Engineer: The target is a bacterial HEPN domain-containing protein: MAKLAQAWQRSSREDFKVAKSLFDNKHYAYCLFFCHLAVEKALKRIYLLRQQKLPPFVHNLVRIADESGLQLDNALRMDLQELTTFNIKARYEIVKAQFHRQANKSYTQKWPTRSTEILNLLKKAR

The starting design is a 70-residue minibinder: MTLKQKVKAAIKDGFELVSIVRSHGVMSEESLRKLLIDFLIDSFEIIGEEEKNEEENSGDSGGSKKKRRN

Predicted starting complex, target first:
């Protein structure tokens, strides 16, 4: 349990470093994909620590957070809902093309900042 | 798109993702291999759920809820 939680925390940090590097190099859609991965792993760590069992194998961040026992205000819930879409949108050919066009600098730039805030909050939420 | 085309696209997308991330020098080769494997497995599960939902829509009698795939 403790080794798995530590591994998720480390992997989450690595994913977020990748997200920031992708943003700096204008790979905006993949930046958003890695923001999702970083937050997902942080939430799975919290789930494990709070529930003392393996989290569900899903990408839906709101579901992981709710089932972990975290209390989500509306703003955080909406952020997690939007982040969840980035994992799916990065994969399908037609949706991927639309997502890569949608994910310009203007749309994407808030998400590294919001993800930092979310990750810091989750680090404290133990 | 056919099932074969969806699978080919997912594989192409996985290699493209790894290639881009490798060029940034942030991840070890071990982490890159895990990223690729996880990406492909997740993509194939999404494709499989899509095929199952198409089958259920033509023959669904109950519409039972399952753990979310999205």
């Amino acid at each position: 349990m403790a080794k798995l939680a530590q591994a998720w925390q480390r992997s989450s940090r690595e994913d977020f470093k990748v997200a920031k590097s992708l943003f700096d190099n204008k790979h905006y859609a993949y930046c958003l994909f890695f923001c999702h991965l970083a937050v997902e792993k942080a939430l799975k760590r919290i789930y494990l620590l709070r529930q003392q069992k393996l989290p569900p194998f899903v990408h839906n961040l709101v579901r992981i957070a709710d089932e972990s026992g975290l209390q989500l205000d509306n703003a955080l819930r909406m952020d997690l809902q939007e982040l969840t879409t980035f994992n799916i949108k990065a994969r399908y050919e037609i949706v991927k093309a639309q997502f890569h066009r949608q994910a310009n600098k203007s749309y994407t730039q808030k998400w590294p900042t919001r993800s930092t805030e979310i990750l810091n909050l989750l680090k404290k939420a133990r | 798109m056919t099932l074969k085309q969806k699978v080919k696209a997912a594989i192409k997308d996985g290699f493209e993702l790894v290639s881009i991330v490798r060029s940034h020098g942030v991840m070890s080769e071990e982490s890159l291999r895990k990223l690729l494997i996880d990406f492909l497995i997740d993509s194939f599960e999404i494709i499989g759920e899509e095929e199952k939902n198409e089958e259920e829509n033509s023959g669904d009698s109950g519409g039972s809820k399952k753990k979310r795939r999205n």

Where do they meet?

Analyst: The binder's first two helices and their connecting loop cover a mostly helical site. The target offers hydrophobic Val18, Leu22, Tyr30, Phe33 and Phe34, acidic Glu14 and Asp15, and a stretch including Arg91, Tyr92 and Lys96, plus His59 in a loop. Every structure and binding effect here is computed, not measured. Mutations are always in the binder, and the baseline is the best design so far, initially the starting one.

Engineer: Binder Val21 lies against target Val18 and Phe34, His24 hydrogen-bonds to target Ser21, and Ile46 touches target Tyr92. What happens to affinity with p.Val21Tyr + p.His24Thr + p.Ile46Val?

Analyst: Predicted affinity falls sharply, and no reliable binding arrangement emerges. Tyrosine may be too bulky for the valine's place on helix 1, but the mutations cannot be separated.

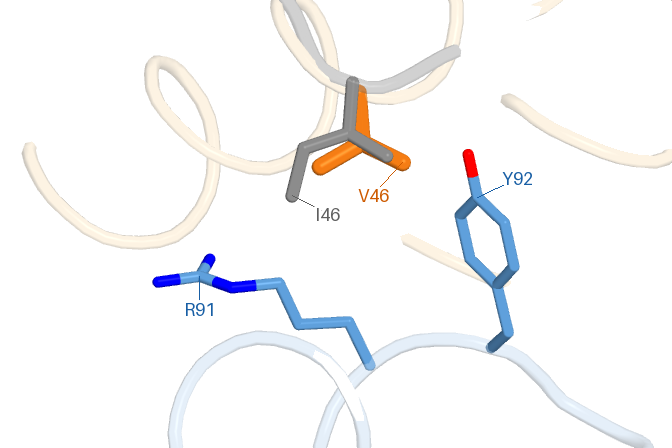
Close-up of p.Ile46Val on the baseline's pose near target Arg91 and Tyr92, with the old side chain gray, the new one orange and target residues blue. These views use one predicted model apiece and draw its polar contacts as dashes; a bond that most other predictions lack is treated as absent in the text.

Engineer: Arg68, in the binder's tail, has no lasting target contact. Does p.Arg68Lys enhance binding?

Analyst: No, predicted binding is essentially unaltered. Lysine keeps the charge and finds no steady partner either.

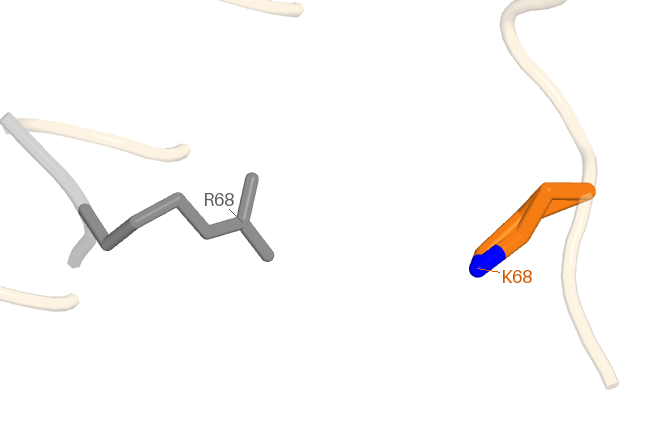
Close-up of p.Arg68Lys, the old binder overlaid on the new pose, with no target residue near enough to draw.

Engineer: Binder Leu17 rests on target Tyr30 and Phe33, Glu50 touches target Tyr92, and Lys66 is free. How does p.Leu17Phe + p.Glu50Gln + p.Lys66Tyr compare with the baseline?

Analyst: It falls short in predicted affinity. Phe17 additionally reaches target Phe34, Gln50 stays on Tyr92, and Tyr66 remains free. But binder Glu16, Phe39 and Ser43 lose their contacts with Lys96, Phe33 and Arg91, respectively. The larger ring may unsettle the surrounding fit.

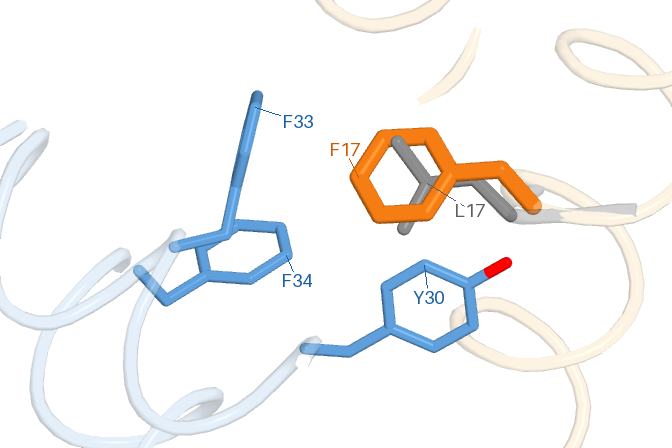
Close-up of p.Leu17Phe with target Tyr30, Phe33 and Phe34.

Engineer: Binder Ala9 grazes target Glu93, and Met27 touches target Val18. Asp42, on helix 2, hydrogen-bonds to target His59 and forms a salt bridge with Arg91. Is the binder worse after p.Ala9Glu + p.Met27Arg + p.Asp42Phe?

Analyst: Yes, it is predicted to bind far worse, with no dependable placement. Phenylalanine cannot make the aspartate's polar bonds, though either new charge could also hurt.

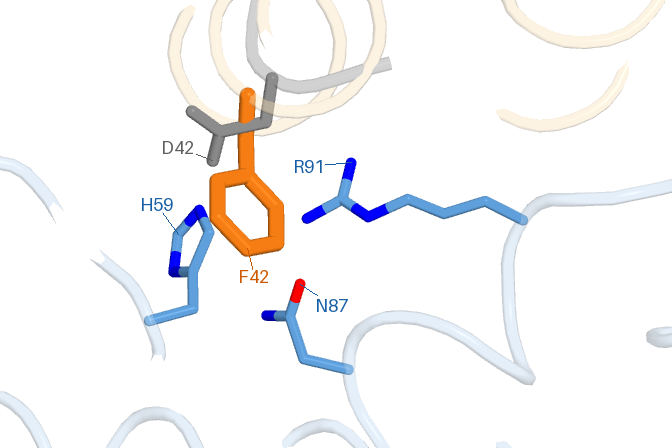
Close-up of p.Asp42Phe on the baseline's pose, with target His59, Asn87 and Arg91.

Engineer: Binder Glu16 forms a salt bridge with target Lys96, and Glu50 lies against Tyr92. Would p.Glu16Val + p.Glu50Lys be preferred over the baseline?

Analyst: No, neither is predicted to bind better. Val16 only brushes target Tyr30, Lys50 hydrogen-bonds to Tyr92, and binder Asp13 comes near the similarly charged target Glu93. The lost salt bridge seems dispensable.

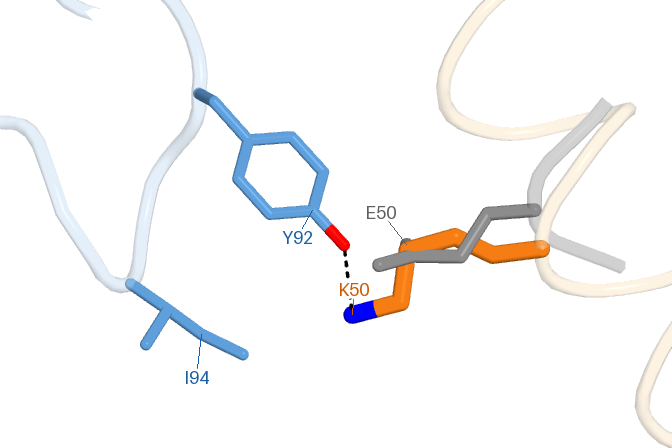
Close-up of p.Glu50Lys with target Tyr92 and Ile94.

Engineer: Binder Phe39 contacts target Phe33 and Arg91, while Asp42 and Ser43 make polar bonds to that arginine. Is p.Phe39Trp + p.Asp42Asn + p.Ser43Pro likely to strengthen binding?

Analyst: No, the prediction is much weaker binding. Trp39 keeps the old contacts and Asn42 still bonds to His59, but the salt bridge goes, and Pro43 hardly reaches Arg91. The lost charge and a proline within helix 2 are both plausible causes.

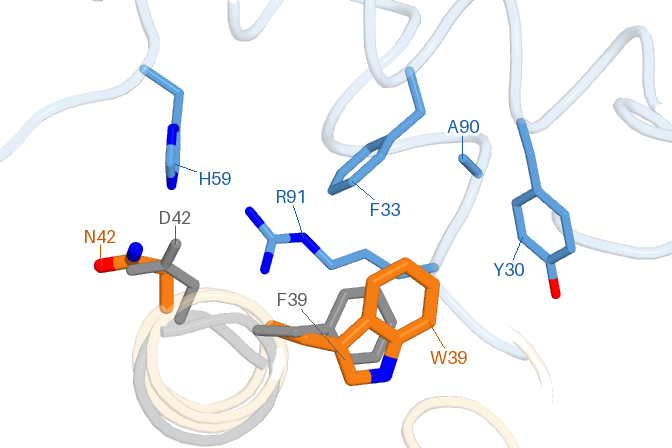
Close-up of p.Phe39Trp + p.Asp42Asn with target Tyr30, Phe33, His59, Ala90 and Arg91.

Engineer: Binder Met27, in the connecting loop, touches target Val18, and Ser31, on helix 2, grazes target Glu14. What does p.Met27Ile + p.Ser31Arg do to affinity?

Analyst: Predicted affinity holds steady. Arg31 forms salt bridges with target Glu14 and Asp15 but approaches positive Lys41, and Ile27 loses hold of Val18. Gains and losses may cancel.

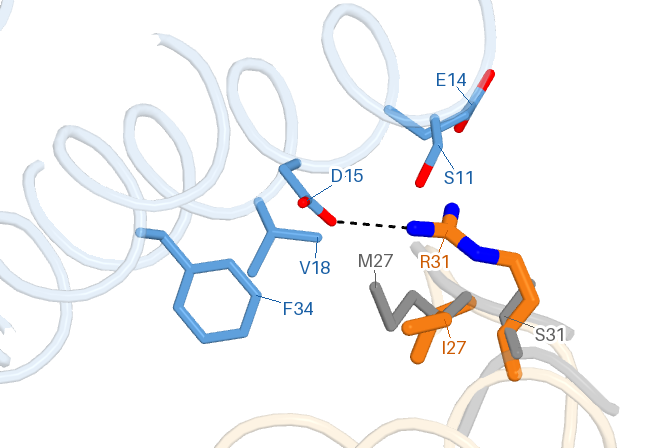
Close-up of p.Met27Ile + p.Ser31Arg with target Ser11, Glu14, Asp15, Val18 and Phe34.

Engineer: Binder Glu50 leans on target Tyr92. Does p.Glu50Ala alone enhance binding?

Analyst: No, computed binding is about the same. Alanine leaves the target, and binder Ser43 loses its hydrogen bond to Arg91, so neither interaction appears essential.

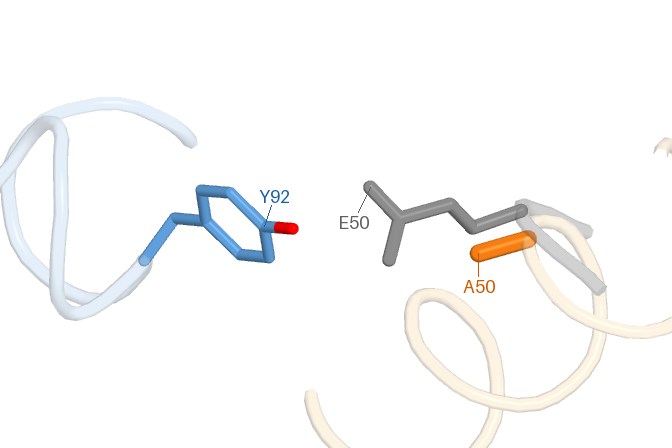
Close-up of p.Glu50Ala with target Tyr92.

Engineer: Binder Val26, in the loop, meets target Lys17 and Val18, and Leu35, on helix 2, meets target Phe34. How does p.Val26Phe + p.Leu35Trp compare?

Analyst: It falls far short in the prediction, and its position on the target is uncertain. One or both rings may be too large for these spaces.

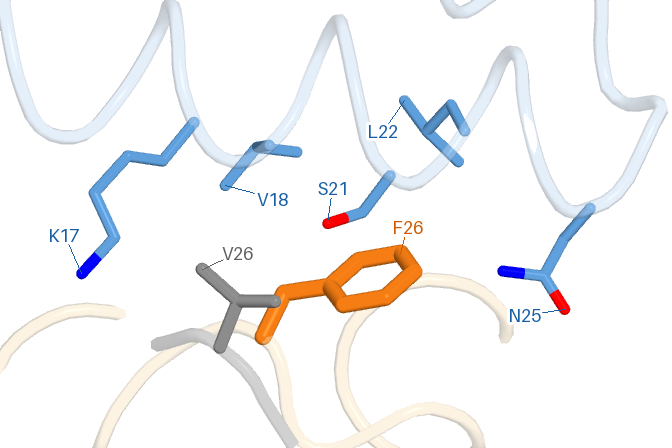
Close-up of p.Val26Phe with target Lys17, Val18, Ser21, Leu22 and Asn25.

Engineer: With binder Leu35 on target Phe34 and Glu50 on Tyr92, is the binder worse after p.Leu35Val + p.Glu50Leu?

Analyst: Yes, predicted binding is far worse, with no trustworthy complex. Position 50 has tolerated other changes, so suspicion falls on valine, which is shorter than leucine and less suited to a helix.

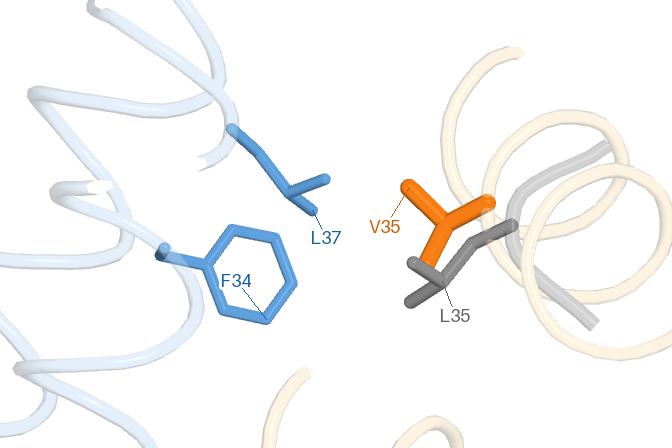
Close-up of p.Leu35Val with target Phe34 and Leu37.

Engineer: Binder Ala9, on helix 1, skims target Glu93, and Ile46, on helix 2, touches Tyr92. Would p.Ala9Leu + p.Ile46Leu be preferred?

Analyst: Yes, it is predicted to bind better and becomes the baseline. Leu9 still only skims Glu93, whereas Leu46 reaches target Ile88 and Arg91 as well as Tyr92. Binder Met27 gains target Phe34, while Phe39 loses a backbone hydrogen bond to Arg91. Leucine's shape may fit better at 46, or both leucines may steady their helices; neither is isolated.

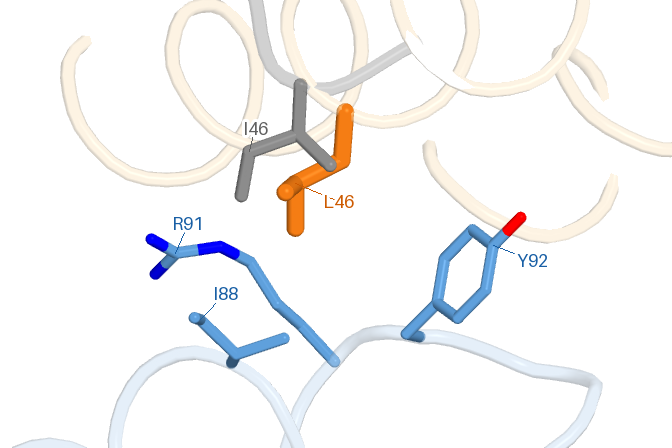
Close-up of p.Ile46Leu with target Ile88, Arg91 and Tyr92.

Engineer: Binder Val21 and Leu35 both touch target Phe34, and Ser28 grazes Glu14. Is p.Val21Ile + p.Ser28Asn + p.Leu35Arg likely to strengthen binding?

Analyst: No, the predicted effect is neutral. Ile21 keeps the valine's partners, Asn28 has none, and binder Met27 loses Val18 and Phe34. Arg35 trades Phe34 for a hydrogen bond to target Ser11 and salt bridges with Glu14 and Asp15, near Lys41. Those polar bonds may offset the lost packing.

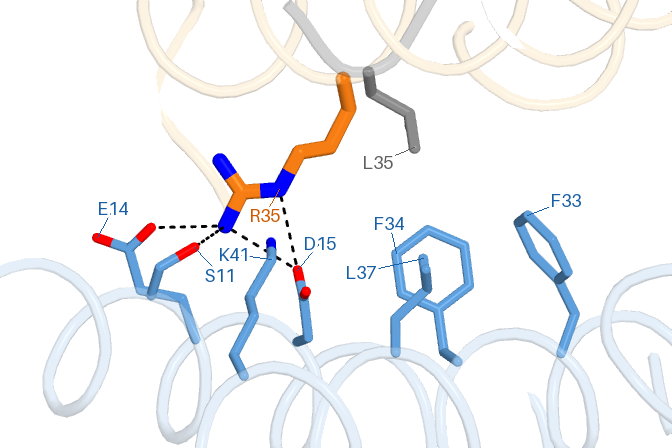
Close-up of p.Leu35Arg with target Ser11, Glu14, Asp15, Phe33, Phe34, Leu37 and Lys41.

Engineer: Binder His24, late in helix 1, hydrogen-bonds to target Ser21 and rests against it, Leu22 and Asn25. What happens to affinity with p.His24Met?

Analyst: Predicted affinity rises, and this is the new baseline. Methionine keeps those neighbors without the hydrogen bond. Binder Phe39 regains its backbone bond to Arg91, though Met27 leaves Val18. This spot may accommodate a slimmer side chain more easily than a ring.

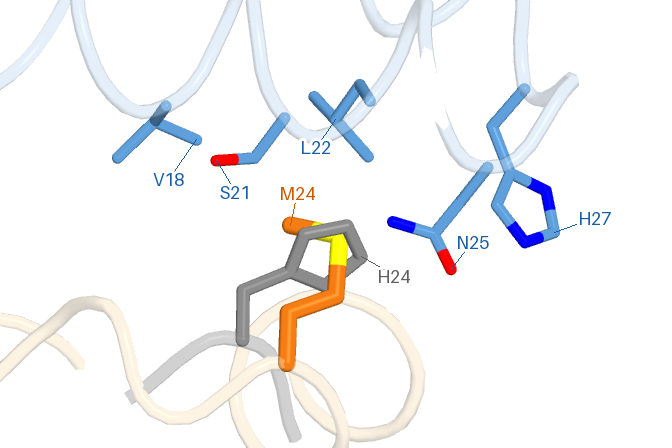
Close-up of p.His24Met with target Val18, Ser21, Leu22, Asn25 and His27.

Engineer: Binder Ile20 lies on target His27 and Tyr30, Asp42 holds His59 and Arg91, and Ser43 bonds to Arg91. Does p.Ile20Gln + p.Asp42Phe + p.Ser43Met enhance binding?

Analyst: No, it greatly reduces predicted binding, leaving no convincing arrangement. Phe42 again removes the charge facing Arg91, but polar glutamine among aromatic rings could also be costly.

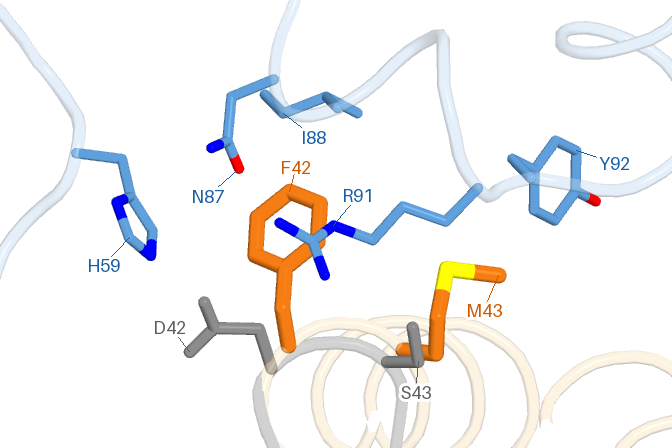
Close-up of p.Asp42Phe + p.Ser43Met on the baseline's pose, with target His59, Asn87, Ile88, Arg91 and Tyr92.

Engineer: Binder Glu16, on helix 1, now hydrogen-bonds to target Tyr30 besides pairing with Lys96. How does p.Glu16Phe compare?

Analyst: It closely matches the baseline in predicted affinity, so it is not kept. The ring settles against Tyr30, and binder Phe39 loses its backbone bond. Aromatic packing seems to substitute for the polar bonds.

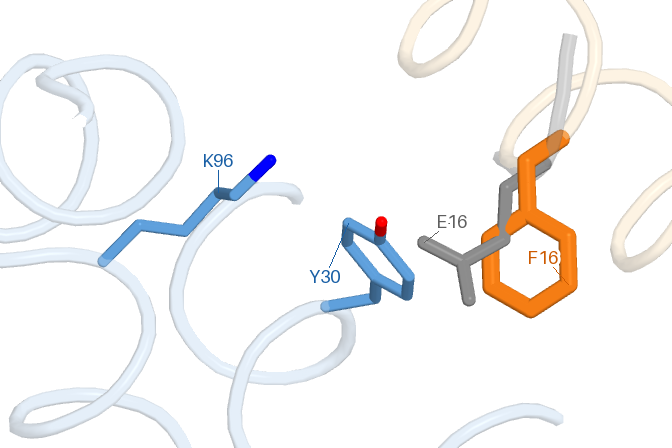
Close-up of p.Glu16Phe with target Tyr30 and Lys96.

Engineer: Binder Met24 touches target Ser21, Leu22 and Asn25, Glu50 hydrogen-bonds to Tyr92, and terminal Asn70 brushes Ile94. Is the binder worse after p.Met24Thr + p.Glu50Ile + p.Asn70Ala?

Analyst: No, it is expected to bind about the same. Thr24 keeps Ser21 and Leu22, Ile50 rests on Tyr92, and Ala70's backbone bonds to target Asn60. The binder's loop gains contact with target Lys17 and Val18, while its Leu17 loses Phe33. Position 24 apparently does not need methionine's length.

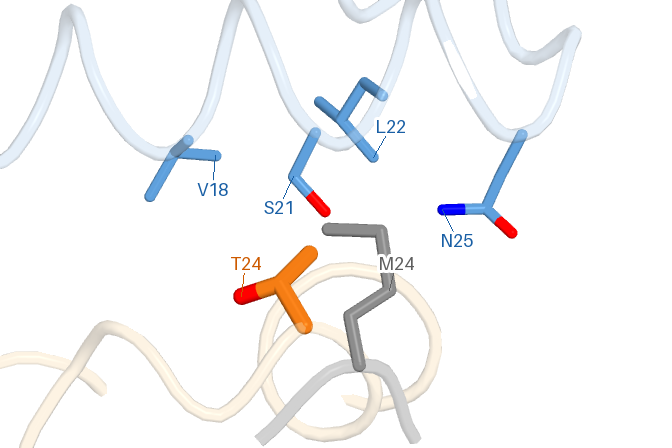
Close-up of p.Met24Thr with target Val18, Ser21, Leu22 and Asn25.

Engineer: Binder Val26 touches target Val18, Leu35 touches Phe34, and Glu50 bonds to Tyr92. Would p.Val26Ile + p.Leu35Lys + p.Glu50Asp be preferred?

Analyst: No, the baseline is predicted to bind better. Ile26 and Asp50 keep their partners, and Lys35 pairs with target Glu14 and Asp15, near Lys41. But the binder shifts, its Val21 leaves Phe34, and its Asp42 loses the Arg91 salt bridge. Arg35 reached the same acids without a net penalty, so the shift may matter more than the added charge.

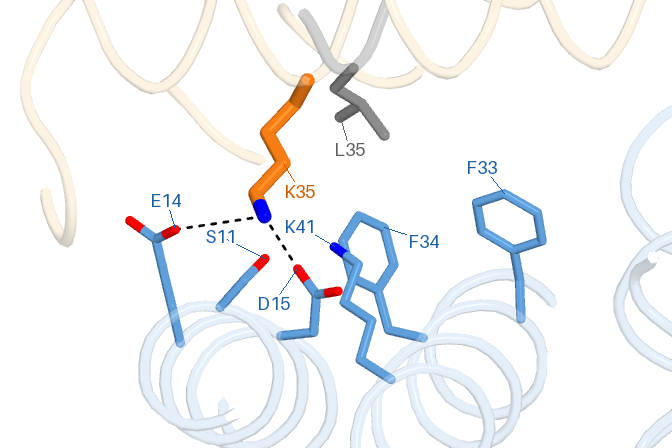
Close-up of p.Leu35Lys with target Ser11, Glu14, Asp15, Phe33, Phe34 and Lys41.

Engineer: Binder Glu16 bonds to target Tyr30 and Lys96, Met24 touches Ser21, Leu22 and Asn25, and Ser31 grazes Glu14. Is p.Glu16Phe + p.Met24Thr + p.Ser31Arg likely to strengthen binding?

Analyst: Yes, it is predicted to, and it becomes the baseline. Phe16 lies on Tyr30, Thr24 on Ser21, and Arg31 pairs with Glu14 and Asp15, still near Lys41. Binder Ile20 gains target Leu22, and Val26 gains Glu14 and Lys17. Binder Leu17 loses Phe33, and Phe39 and Ser43 lose hydrogen bonds to Arg91.

Each mutation has appeared in a neutral design, so none earns sole credit. Perhaps it helps that the acids are now reached while binder Met27 and Leu35 keep their packing.

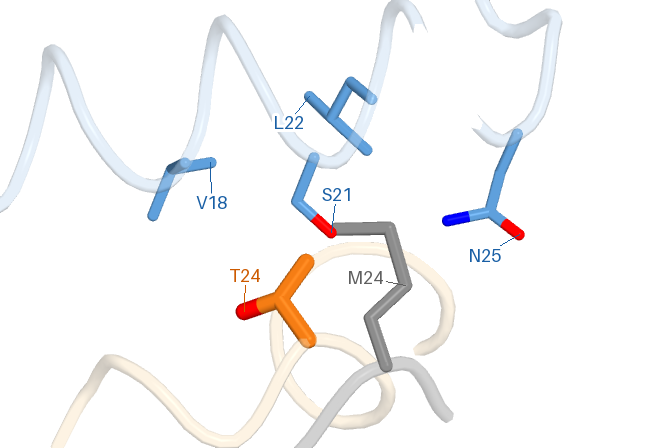
Close-up of p.Met24Thr with target Val18, Ser21, Leu22 and Asn25.

Engineer: Binder Asp42 still bonds to target His59 and Arg91, while Ser43 only grazes the arginine. What happens to affinity with p.Asp42His + p.Ser43Gly?

Analyst: Predicted affinity falls. His42 touches both target residues and hydrogen-bonds to Arg91, but the salt bridge and the bond to His59 disappear, and Gly43 makes little contact. Extra packing by binder Leu9, Leu46 and Ile47 does not compensate. The missing charge is a likely cause, though glycine may also loosen the helix.

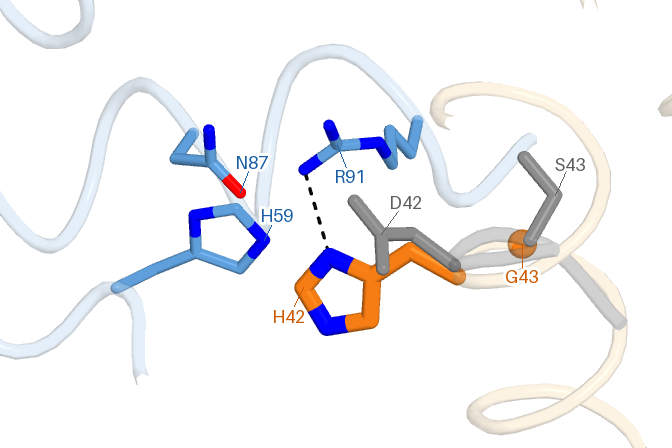
Close-up of p.Asp42His + p.Ser43Gly with target His59, Asn87 and Arg91.

Engineer: Which design is best overall?

Analyst: The one carrying p.Ala9Leu + p.Glu16Phe + p.His24Thr + p.Ser31Arg + p.Ile46Leu relative to the start. It is predicted to bind far better, with a confidently modelled interface.

Its sequence is: MTLKQKVKLAIKDGFFLVSIVRSTGVMSEERLRKLLIDFLIDSFELIGEEEKNEEENSGDSGGSKKKRRN

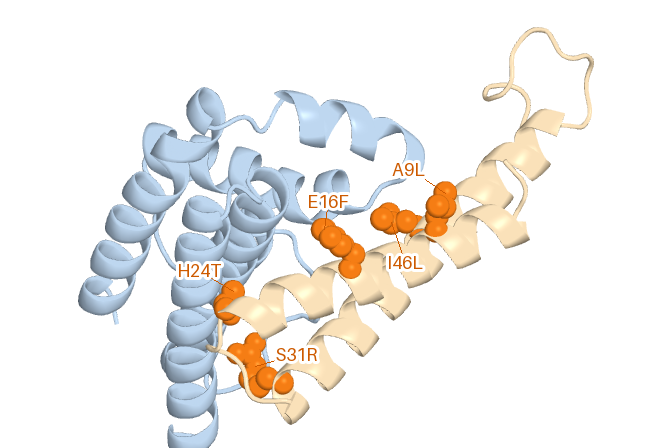
The whole final complex, target pale blue and binder pale orange, with side chains that differ from the start as orange spheres.

Engineer: What does this target want from a binder?

Analyst: The predictions favor a hydrophobic core with complementary charges around it. Binder Leu17, Ile20, Val21, Val26, Met27 and Leu35 supply moderately sized nonpolar side chains over target Val18, Leu22, Tyr30 and Phe34, while Phe16 and Phe39 set rings against Tyr30 and Phe33. Position 24 does well with methionine or threonine. Leucines at 9 and 46 help as a pair, although neither is a prominent contact in the final model.

Among charges, they favor aspartate at binder position 42, facing target His59 and Arg91: every design replacing it fares worse, though always with other mutations present. Binder Asp13 pairs with target Lys96, and Arg31 with Glu14 and Asp15, the latter helping only in combination. Position 50 is permissive, and the tail seems to matter little.

The changes to avoid, all inferred from combined mutations, are aromatic rings at binder positions 17, 21, 26 and 35, valine at 35, proline or glycine at 43, and anything that separates Asp42 from target Arg91.